# Antibody Fv variants against a DUF1488 family protein

The target was a DUF1488 family protein from Comamonadaceae, possibly a single domain of it.

Target sequence: MASLSISNAVAGLDGIEFTGTAGALQQRFVLYRDGLEDLEYQLFETDEALMQAFLRHKLHIAKVAAKALDEGKAGPRMIVLQSLLL

Starting Fv, numbered sequentially along its heavy chain (HC) and light chain (LC): VH: EVQLVESGGGLVKPGGSLRLSCAASGFTFDFGVFNWVRQAPGKGLEWVGRIFIGGEDPPTDYAAPVKGRFTISRDDSKNTLYLQMNSLKSEDTAVYYCTTRDPDLFTGISEDYWGQGTLVTVSS VL: QSVLTQPPSVSGAPGQRVTISCTGSSSSTDLKSRIYWYQQLPGTAPKLIIYGNINRASGVPDRFSASKSGPSASLAITGLQAEDEADYYCQSFSQSEGSFLVFGTGTKVTVL

A model of the two together, with the target as the first chain:
Amino acid sequence: MASLSISNAVAGLDGIEFTGTAGALQQRFVLYRDGLEDLEYQLFETDEALMQAFLRHKLHIAKVAAKALDEGKAGPRMIVLQSLLL
Amino acid sequence: EVQLVESGGGLVKPGGSLRLSCAASGFTFDFGVFNWVRQAPGKGLEWVGRIFIGGEDPPTDYAAPVKGRFTISRDDSKNTLYLQMNSLKSEDTAVYYCTTRDPDLFTGISEDYWGQGTLVTVSS
Amino acid sequence: QSVLTQPPSVSGAPGQRVTISCTGSSSSTDLKSRIYWYQQLPGTAPKLIIYGNINRASGVPDRFSASKSGPSASLAITGLQAEDEADYYCQSFSQSEGSFLVFGTGTKVTVL
């Protein structure tokens, strides 16, 4: 399966929304704030802190997003990434 | 199965040094945050420090009582973390655990992993 | 380092209910923090039993429950059993420092 590239990442109250691109397929994803906070054992009190946490794990998040596409989950709605397990 | 195993504990004199290891198996050692937590005999749990997994020059953070004396590092090829402890004091006597969280589908955590611990005794 | 205060011990007879409080020690450090609870049986590593204030971890019986209100949290054990005799710790994150795991002072549960 082609690797997934991430673009248009936006931090917000609920978490990070981003676009994943694998070949011709584009899909929107969301990773909830609580997931990154639990992973790093800390609260993110600003959007910048949340974005930096996302960027620290970006390569792994791309692999998880690619796995979701390989499992046939692509569609018009955002895919919620609730697990970072591969 | 995911497993963490600490090793390297023992008896050391004040001012000495010791290196602990935490070997991880059963998952890919390419992301996440690992912590060292200690417990003095008969006392509560105390956070010691942490290291991010993945990337170059991963961030580390340390609790105030150990900052400047303890260093956390990793060897990704061996899926192993290290805790280098220098200038040891009697108050560093404790069982040392490594621990990490396993994200789940709803909140990112439904369980975490702890090793069995390794005892460090600092005594004259 | 920030401290989460717990009673040193609580006790109950088999079948009874016990509760363990967990309270932040200063200011608003716990206003947004999620609370976790750990059980530590004698001679073993801590085991996560409650995450995200109220959720039971995998395999934890429903007689364990938790709540959080402001800077205070509570763990309840109903139908107390001999195997529940252990030390219990709450755990949270610090908002004001780079502290990441902040543990409570610990509570020994004794089954009479």

All structures and binding effects here are a model's predictions, presumably reasonable but not measured.

## HC F31->Q

Predicted affinity increased with HC F31->Q in CDR-H1. The phenylalanine had rested against target L39, H60 and L84, whereas glutamine hydrogen-bonded to H60. The pose shifted, bringing HC I53 against target R56 and breaking the salt bridge from HC D30 to target K63. A polar partner may have suited the histidine, though the shift could also explain the gain. This variant became the current lead.

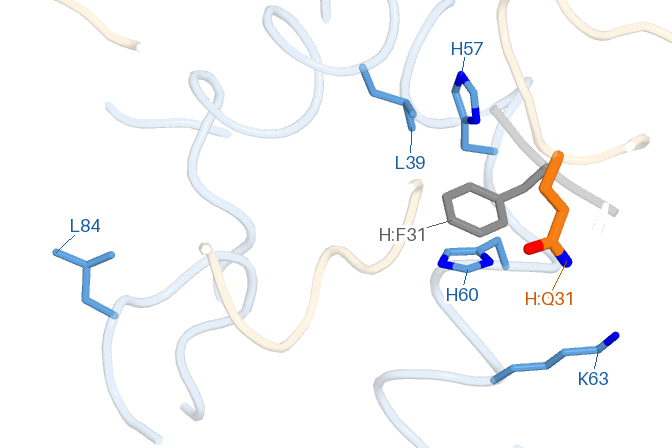
HC F31->Q near target L39, H60 and L84, with the old side chain gray, the new one orange and target residues blue. Here and below, any dashes link polar atoms that lie close in one sampled model; some don't hold up in repeat predictions, and the text doesn't count them.

## HC F52->H + HC F106->L + LC E97->L

HC F52->H + HC F106->L + LC E97->L left predicted affinity about unchanged. HC H52 stayed against target E40 and hydrogen-bonded to Q42, while HC L106 kept target V64 and exchanged L81 for K67. LC position 97 made no steady contact either way. HC Q31 lost its bond to target H60, so gains and losses may have cancelled. The mutations were not kept.

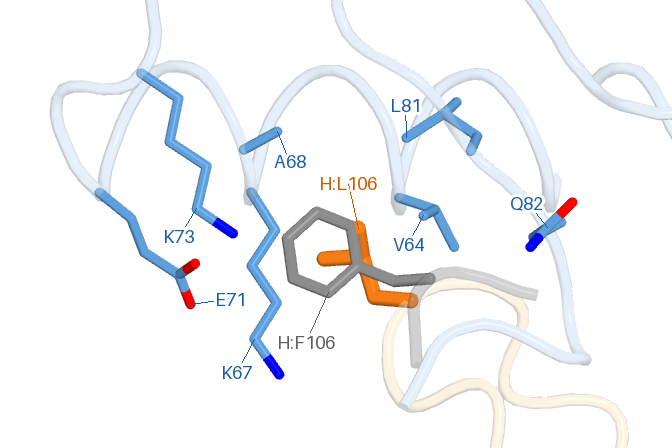
HC F106->L near target V64, K67 and L81.

## HC F52->D

HC F52->D in CDR-H2 was predicted to diminish binding sharply. Aspartate formed a salt bridge with target R56, but put a negative charge beside E40, where the ring had lain. The pose moved, and hydrogen bonds from HC Q31 and HC R50 were lost. Repulsion probably outweighed the new ion pair, and the current lead stood.

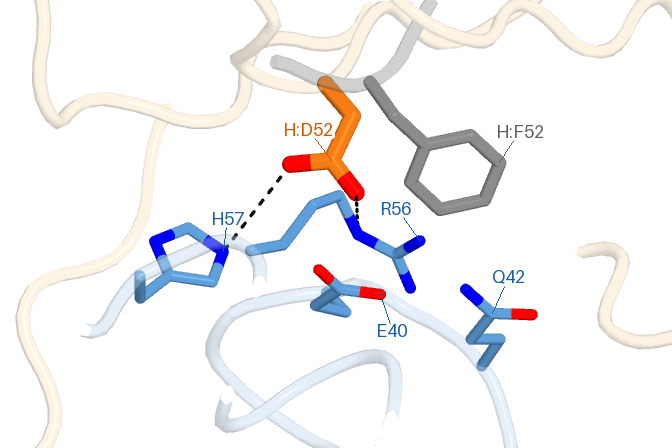
HC F52->D near target E40, Q42 and R56.

## HC Q31->Y

HC Q31->Y underperformed the current lead in silico and was dropped. Tyrosine lay against target L39, H57 and H60, and hydrogen-bonded to H57 instead of H60. Meanwhile, HC F52 lost target Q42 and HC I53 lost target R56. In this setting, the ring may have cost more in neighboring contacts than it added.

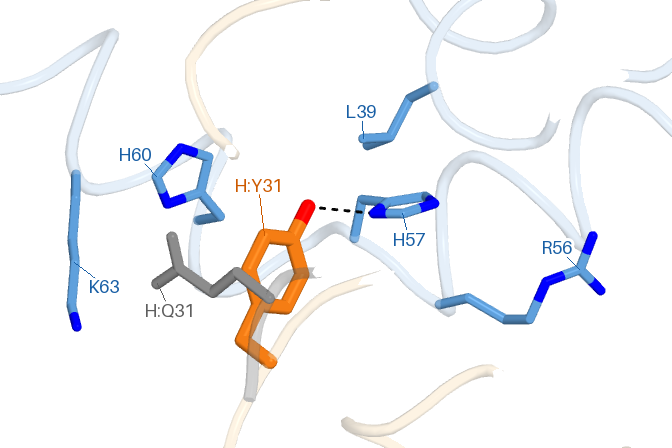
HC Q31->Y near target L39, H57 and H60.

## HC D102->E

The predicted effect of HC D102->E in CDR-H3 was neutral. Both acids only grazed target L39, so the extra length found no partner. HC P103 lost a backbone hydrogen bond to target H60 at no evident cost. Aspartate was retained.

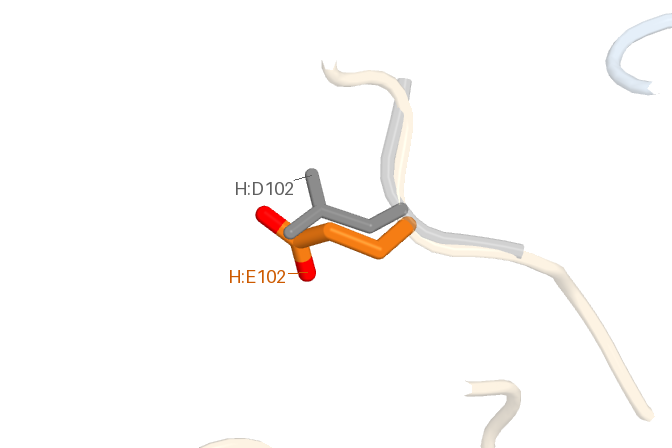
HC D102->E, with no target residue close enough to draw.

## HC F52->N

HC F52->N was expected to enhance affinity. In place of the ring's contacts with target E40 and Q42, asparagine hydrogen-bonded to E40. HC R50 gained a bond to the E40 backbone and contact with target Y41, although HC Q31 lost its bond to target H60. Asparagine is about the size of aspartate but is neutral and can donate hydrogen bonds, which plausibly explains their opposite outcomes. This became the current lead.

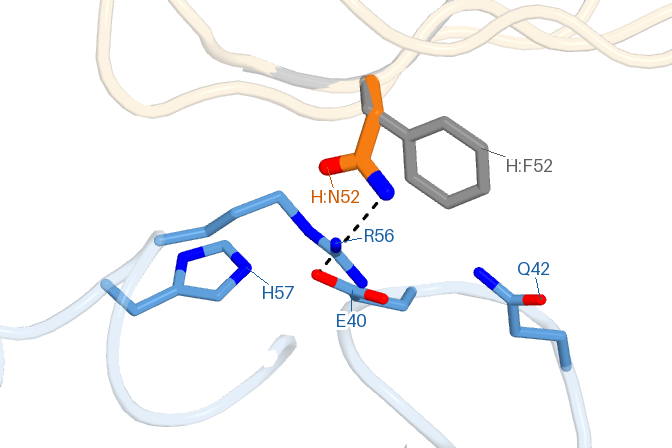
HC F52->N near target E40, Q42 and R56.

## HC Q31->Y + HC G32->Y + HC F106->L

Together, HC Q31->Y + HC G32->Y + HC F106->L outperformed the current lead in silico and replaced it. The pose shifted, and HC Y31 extended from target H60 to L59 and K63. HC Y32 covered target L39 and H60, where glycine had made no steady contact. HC F106 had occupied that area, among target L31, L36, L39, H60 and I61, but the leucine settled on V64, K67 and A68. HC P103 also gained target D38 and L39.

The new side chains seemed to share out the helical surface more effectively. None could be credited individually, and HC Q31->Y alone had lowered predicted affinity in an earlier background.

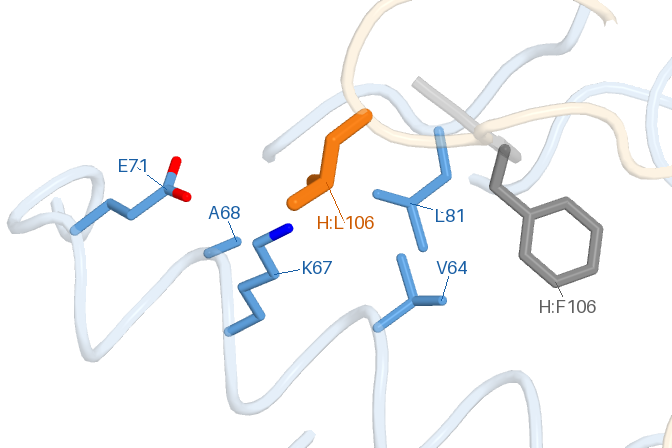
HC F106->L near target V64, K67 and A68, with the old binder laid onto the new pose.

## LC F100->Y

LC F100->Y in CDR-L3 made no appreciable difference to predicted binding. Either ring leaned on target Q42, and the hydroxyl added no hydrogen bond. Phenylalanine stayed.

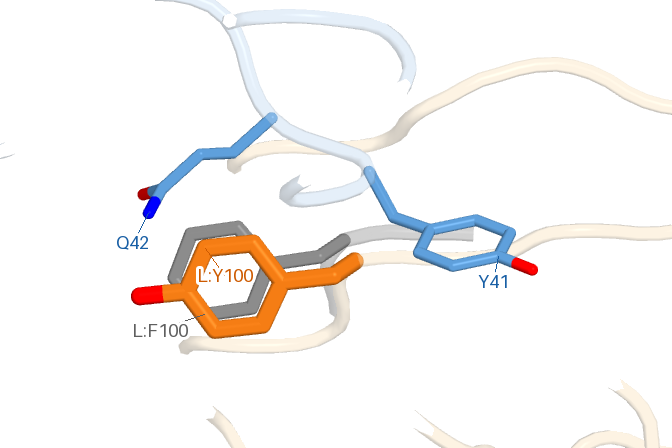
LC F100->Y near target Y41 and Q42.

## HC N52->E + HC R101->Y + HC D104->Y

Predicted affinity decreased steeply with HC N52->E + HC R101->Y + HC D104->Y, and the variant was discarded. The model could not place it reliably, so its contacts were unknown. Previously, HC N52 had bonded to target E40, HC R101 had held target Y41 through packing and a backbone hydrogen bond, and HC D104 had only brushed target Q82. Another acid near E40 was a plausible liability, but either tyrosine could have contributed.

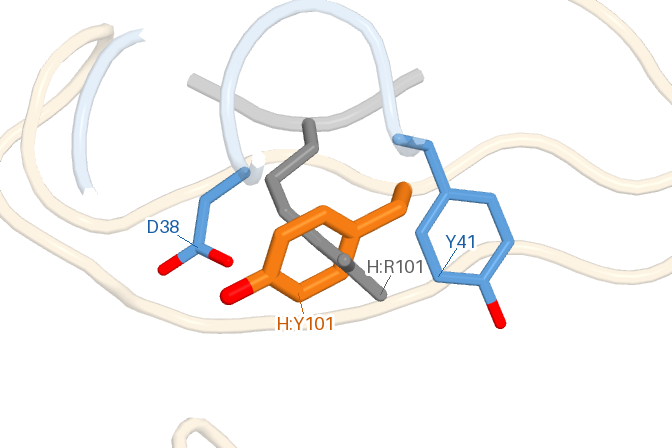
HC R101->Y near target D38 and Y41.

## HC L105->S + LC F100->S

The predicted effect of HC L105->S + LC F100->S was negative. HC L105 had nestled against target L31 and G35, with a backbone-to-backbone hydrogen bond to Q82, and LC F100 had covered target Q42. Neither serine made steady contact. The pose shifted and new hydrogen bonds appeared elsewhere, apparently too little to repay the lost packing. Both original residues were kept.

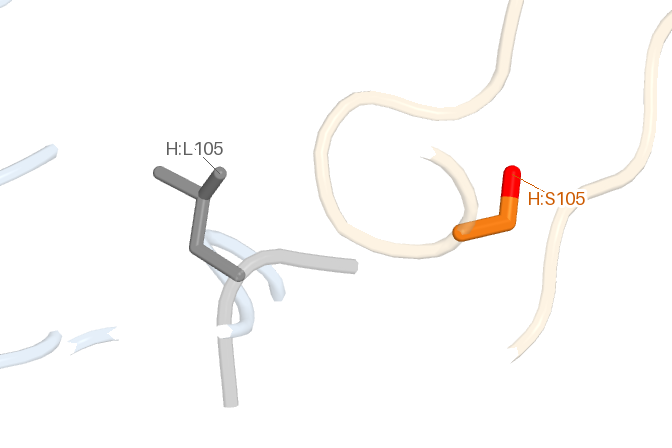
HC L105->S, with the old binder laid onto the new pose and no target residue close enough to draw.

## HC N52->P + HC I53->P

HC N52->P + HC I53->P was predicted to boost binding. Position 52 gave up its hydrogen bond to target E40 and sat against R56, while position 53 kept H57 but released R56. HC R50 gained a salt bridge with target E40, HC P59 reached target R56, and the HC Y31 backbone bonded to target H57. Proline restricts the backbone, so the pair may have held CDR-H2 in a shape that favored these contacts. Both were carried forward in the current lead.

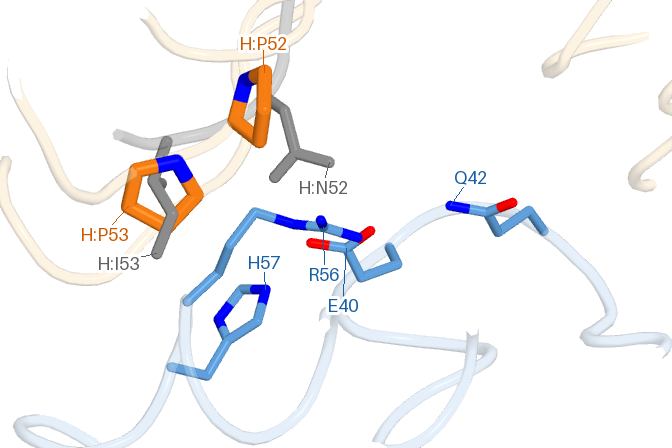
HC N52->P + HC I53->P near target E40, R56 and H57.

## HC P53->T

HC P53->T was expected to reduce affinity. Threonine touched both target R56 and H57, but HC P52 and HC P59 each lost R56. This suggested that the proline mattered by positioning its neighbors, and it was retained.

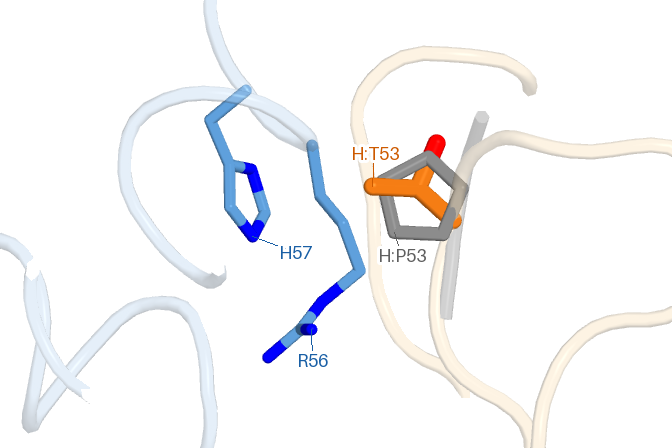
HC P53->T near target R56 and H57.

## LC F100->Y

In the two-proline background, LC F100->Y performed on a par with the current lead in silico. Tyrosine left target Q42 and only skimmed Y41, suggesting some latitude in where this ring sat. It was not adopted.

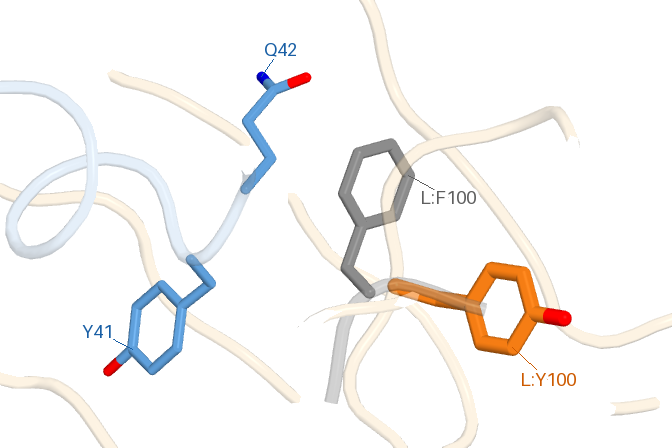
LC F100->Y near target Y41 and Q42.

## HC G55->P + HC S110->V + LC T29->L

Predicted affinity held steady with HC G55->P + HC S110->V + LC T29->L. None of the original residues had steadily contacted the target, and among the replacements only HC V110 came near, grazing D38 and S83. The mutations were probably too peripheral to matter, and none was kept.

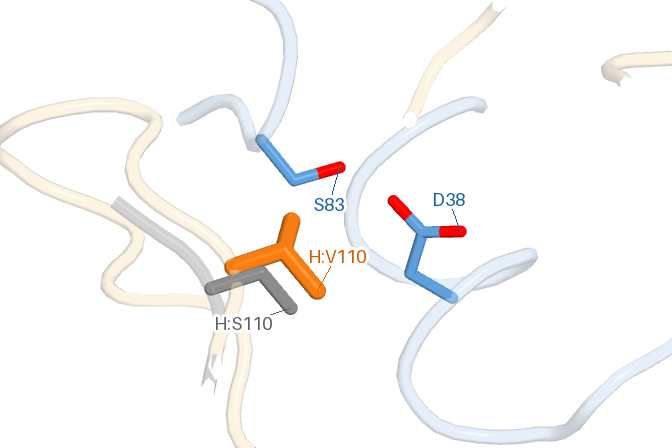
HC S110->V near target D38 and S83.

## LC T29->L

On its own, LC T29->L in CDR-L1 also had a neutral predicted effect. Neither residue engaged the target, leaving the added hydrophobic surface with no partner there. The current lead was unchanged.

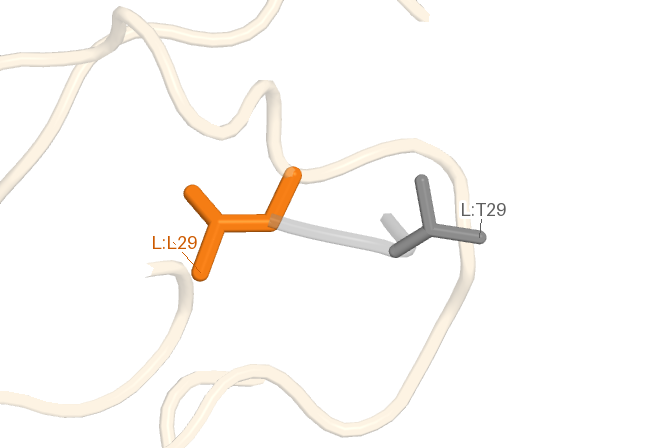
LC T29->L, with the old binder laid onto the new pose and no target residue close enough to draw.

## LC K32->R + LC F100->Y

LC K32->R + LC F100->Y was expected to leave affinity much as it was. Arginine, like lysine, made only glancing contact with target L43. LC Y100 touched target Y41 as well as Q42, but LC Q95 lost its hydrogen bond to Q42 and HC Y31 lost target K63. These conservative mutations seemed merely to trade contacts and were set aside.

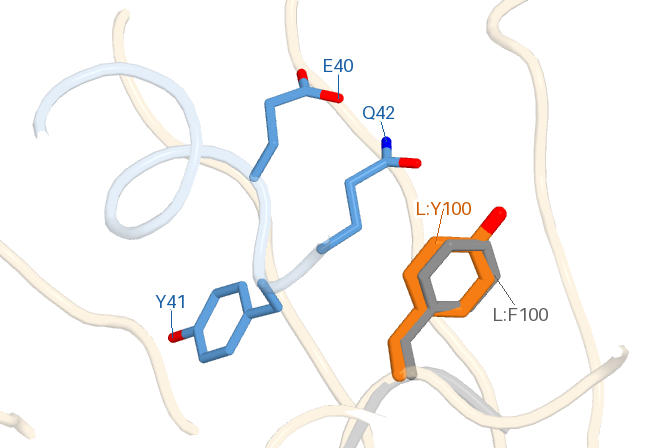
LC F100->Y near target E40, Y41 and Q42.

## HC L105->F + LC S33->R

Predicted affinity decreased with HC L105->F + LC S33->R. HC F105 kept target L31, G35 and the backbone bond to Q82, and exchanged S83 for L39, V64 and L81. LC R33 largely lost the contact that serine had made with target L43. Either larger side chain may have fitted poorly, but the contacts did not settle the cause. Neither was kept.

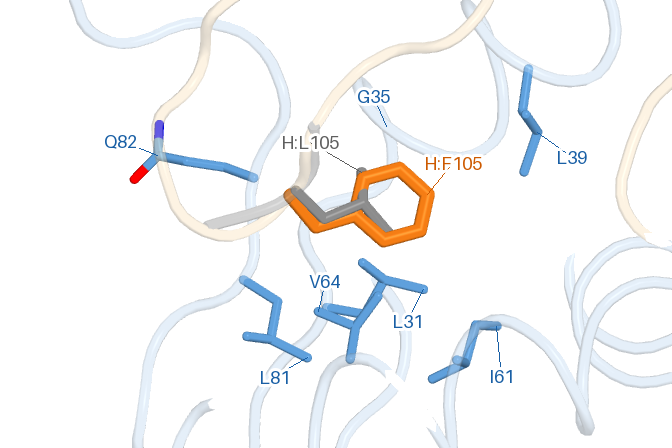
HC L105->F near target L31, G35, L39, V64 and L81.

## The best design and what the target favors

The best design came from the HC N52->P + HC I53->P variant. Relative to the start it carried HC F31->Y + HC G32->Y + HC N52->P + HC I53->P + HC F106->L, and it far outperformed the start in silico, with a confidently modelled interface.

Final sequence: VH: EVQLVESGGGLVKPGGSLRLSCAASGFTFDYYVFNWVRQAPGKGLEWVGRIPPGGEDPPTDYAAPVKGRFTISRDDSKNTLYLQMNSLKSEDTAVYYCTTRDPDLLTGISEDYWGQGTLVTVSS VL: QSVLTQPPSVSGAPGQRVTISCTGSSSSTDLKSRIYWYQQLPGTAPKLIIYGNINRASGVPDRFSASKSGPSASLAITGLQAEDEADYYCQSFSQSEGSFLVFGTGTKVTVL

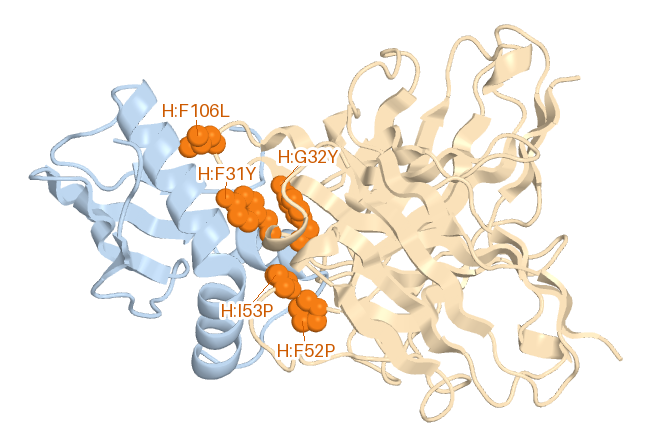
The final complex, with the target pale blue, the binder pale orange and side chains that differ from the start as orange spheres.

The predictions favored basic and hydrogen-bonding side chains facing the target's acidic stretch. LC R34 paired with E37 and D38, LC Y36 bonded to D38, and HC R50 paired with E40. Target Y41 was surrounded by HC V33, HC N35, HC R101, LC F93 and LC L101. Most of these binder residues were never varied, so their roles rested on the modelled contacts alone.

On the target helix running from R56 to A68, the favored combination was prolines at HC 52 and 53, tyrosines at HC 31 and 32, and leucine at HC 106. Leucine at HC 105 covered target L31 and G35, and both variants that replaced it underperformed in silico, though each carried a second mutation. At LC 100, phenylalanine and tyrosine served about equally.

The predictions argued against an acid at HC 52 beside target E40, threonine in place of HC P53, and trimming HC 105 and LC 100 to serine together. Mutations with little or no reach to the target offered no predicted gain, and a residue that lost alone could still belong to a favored combination.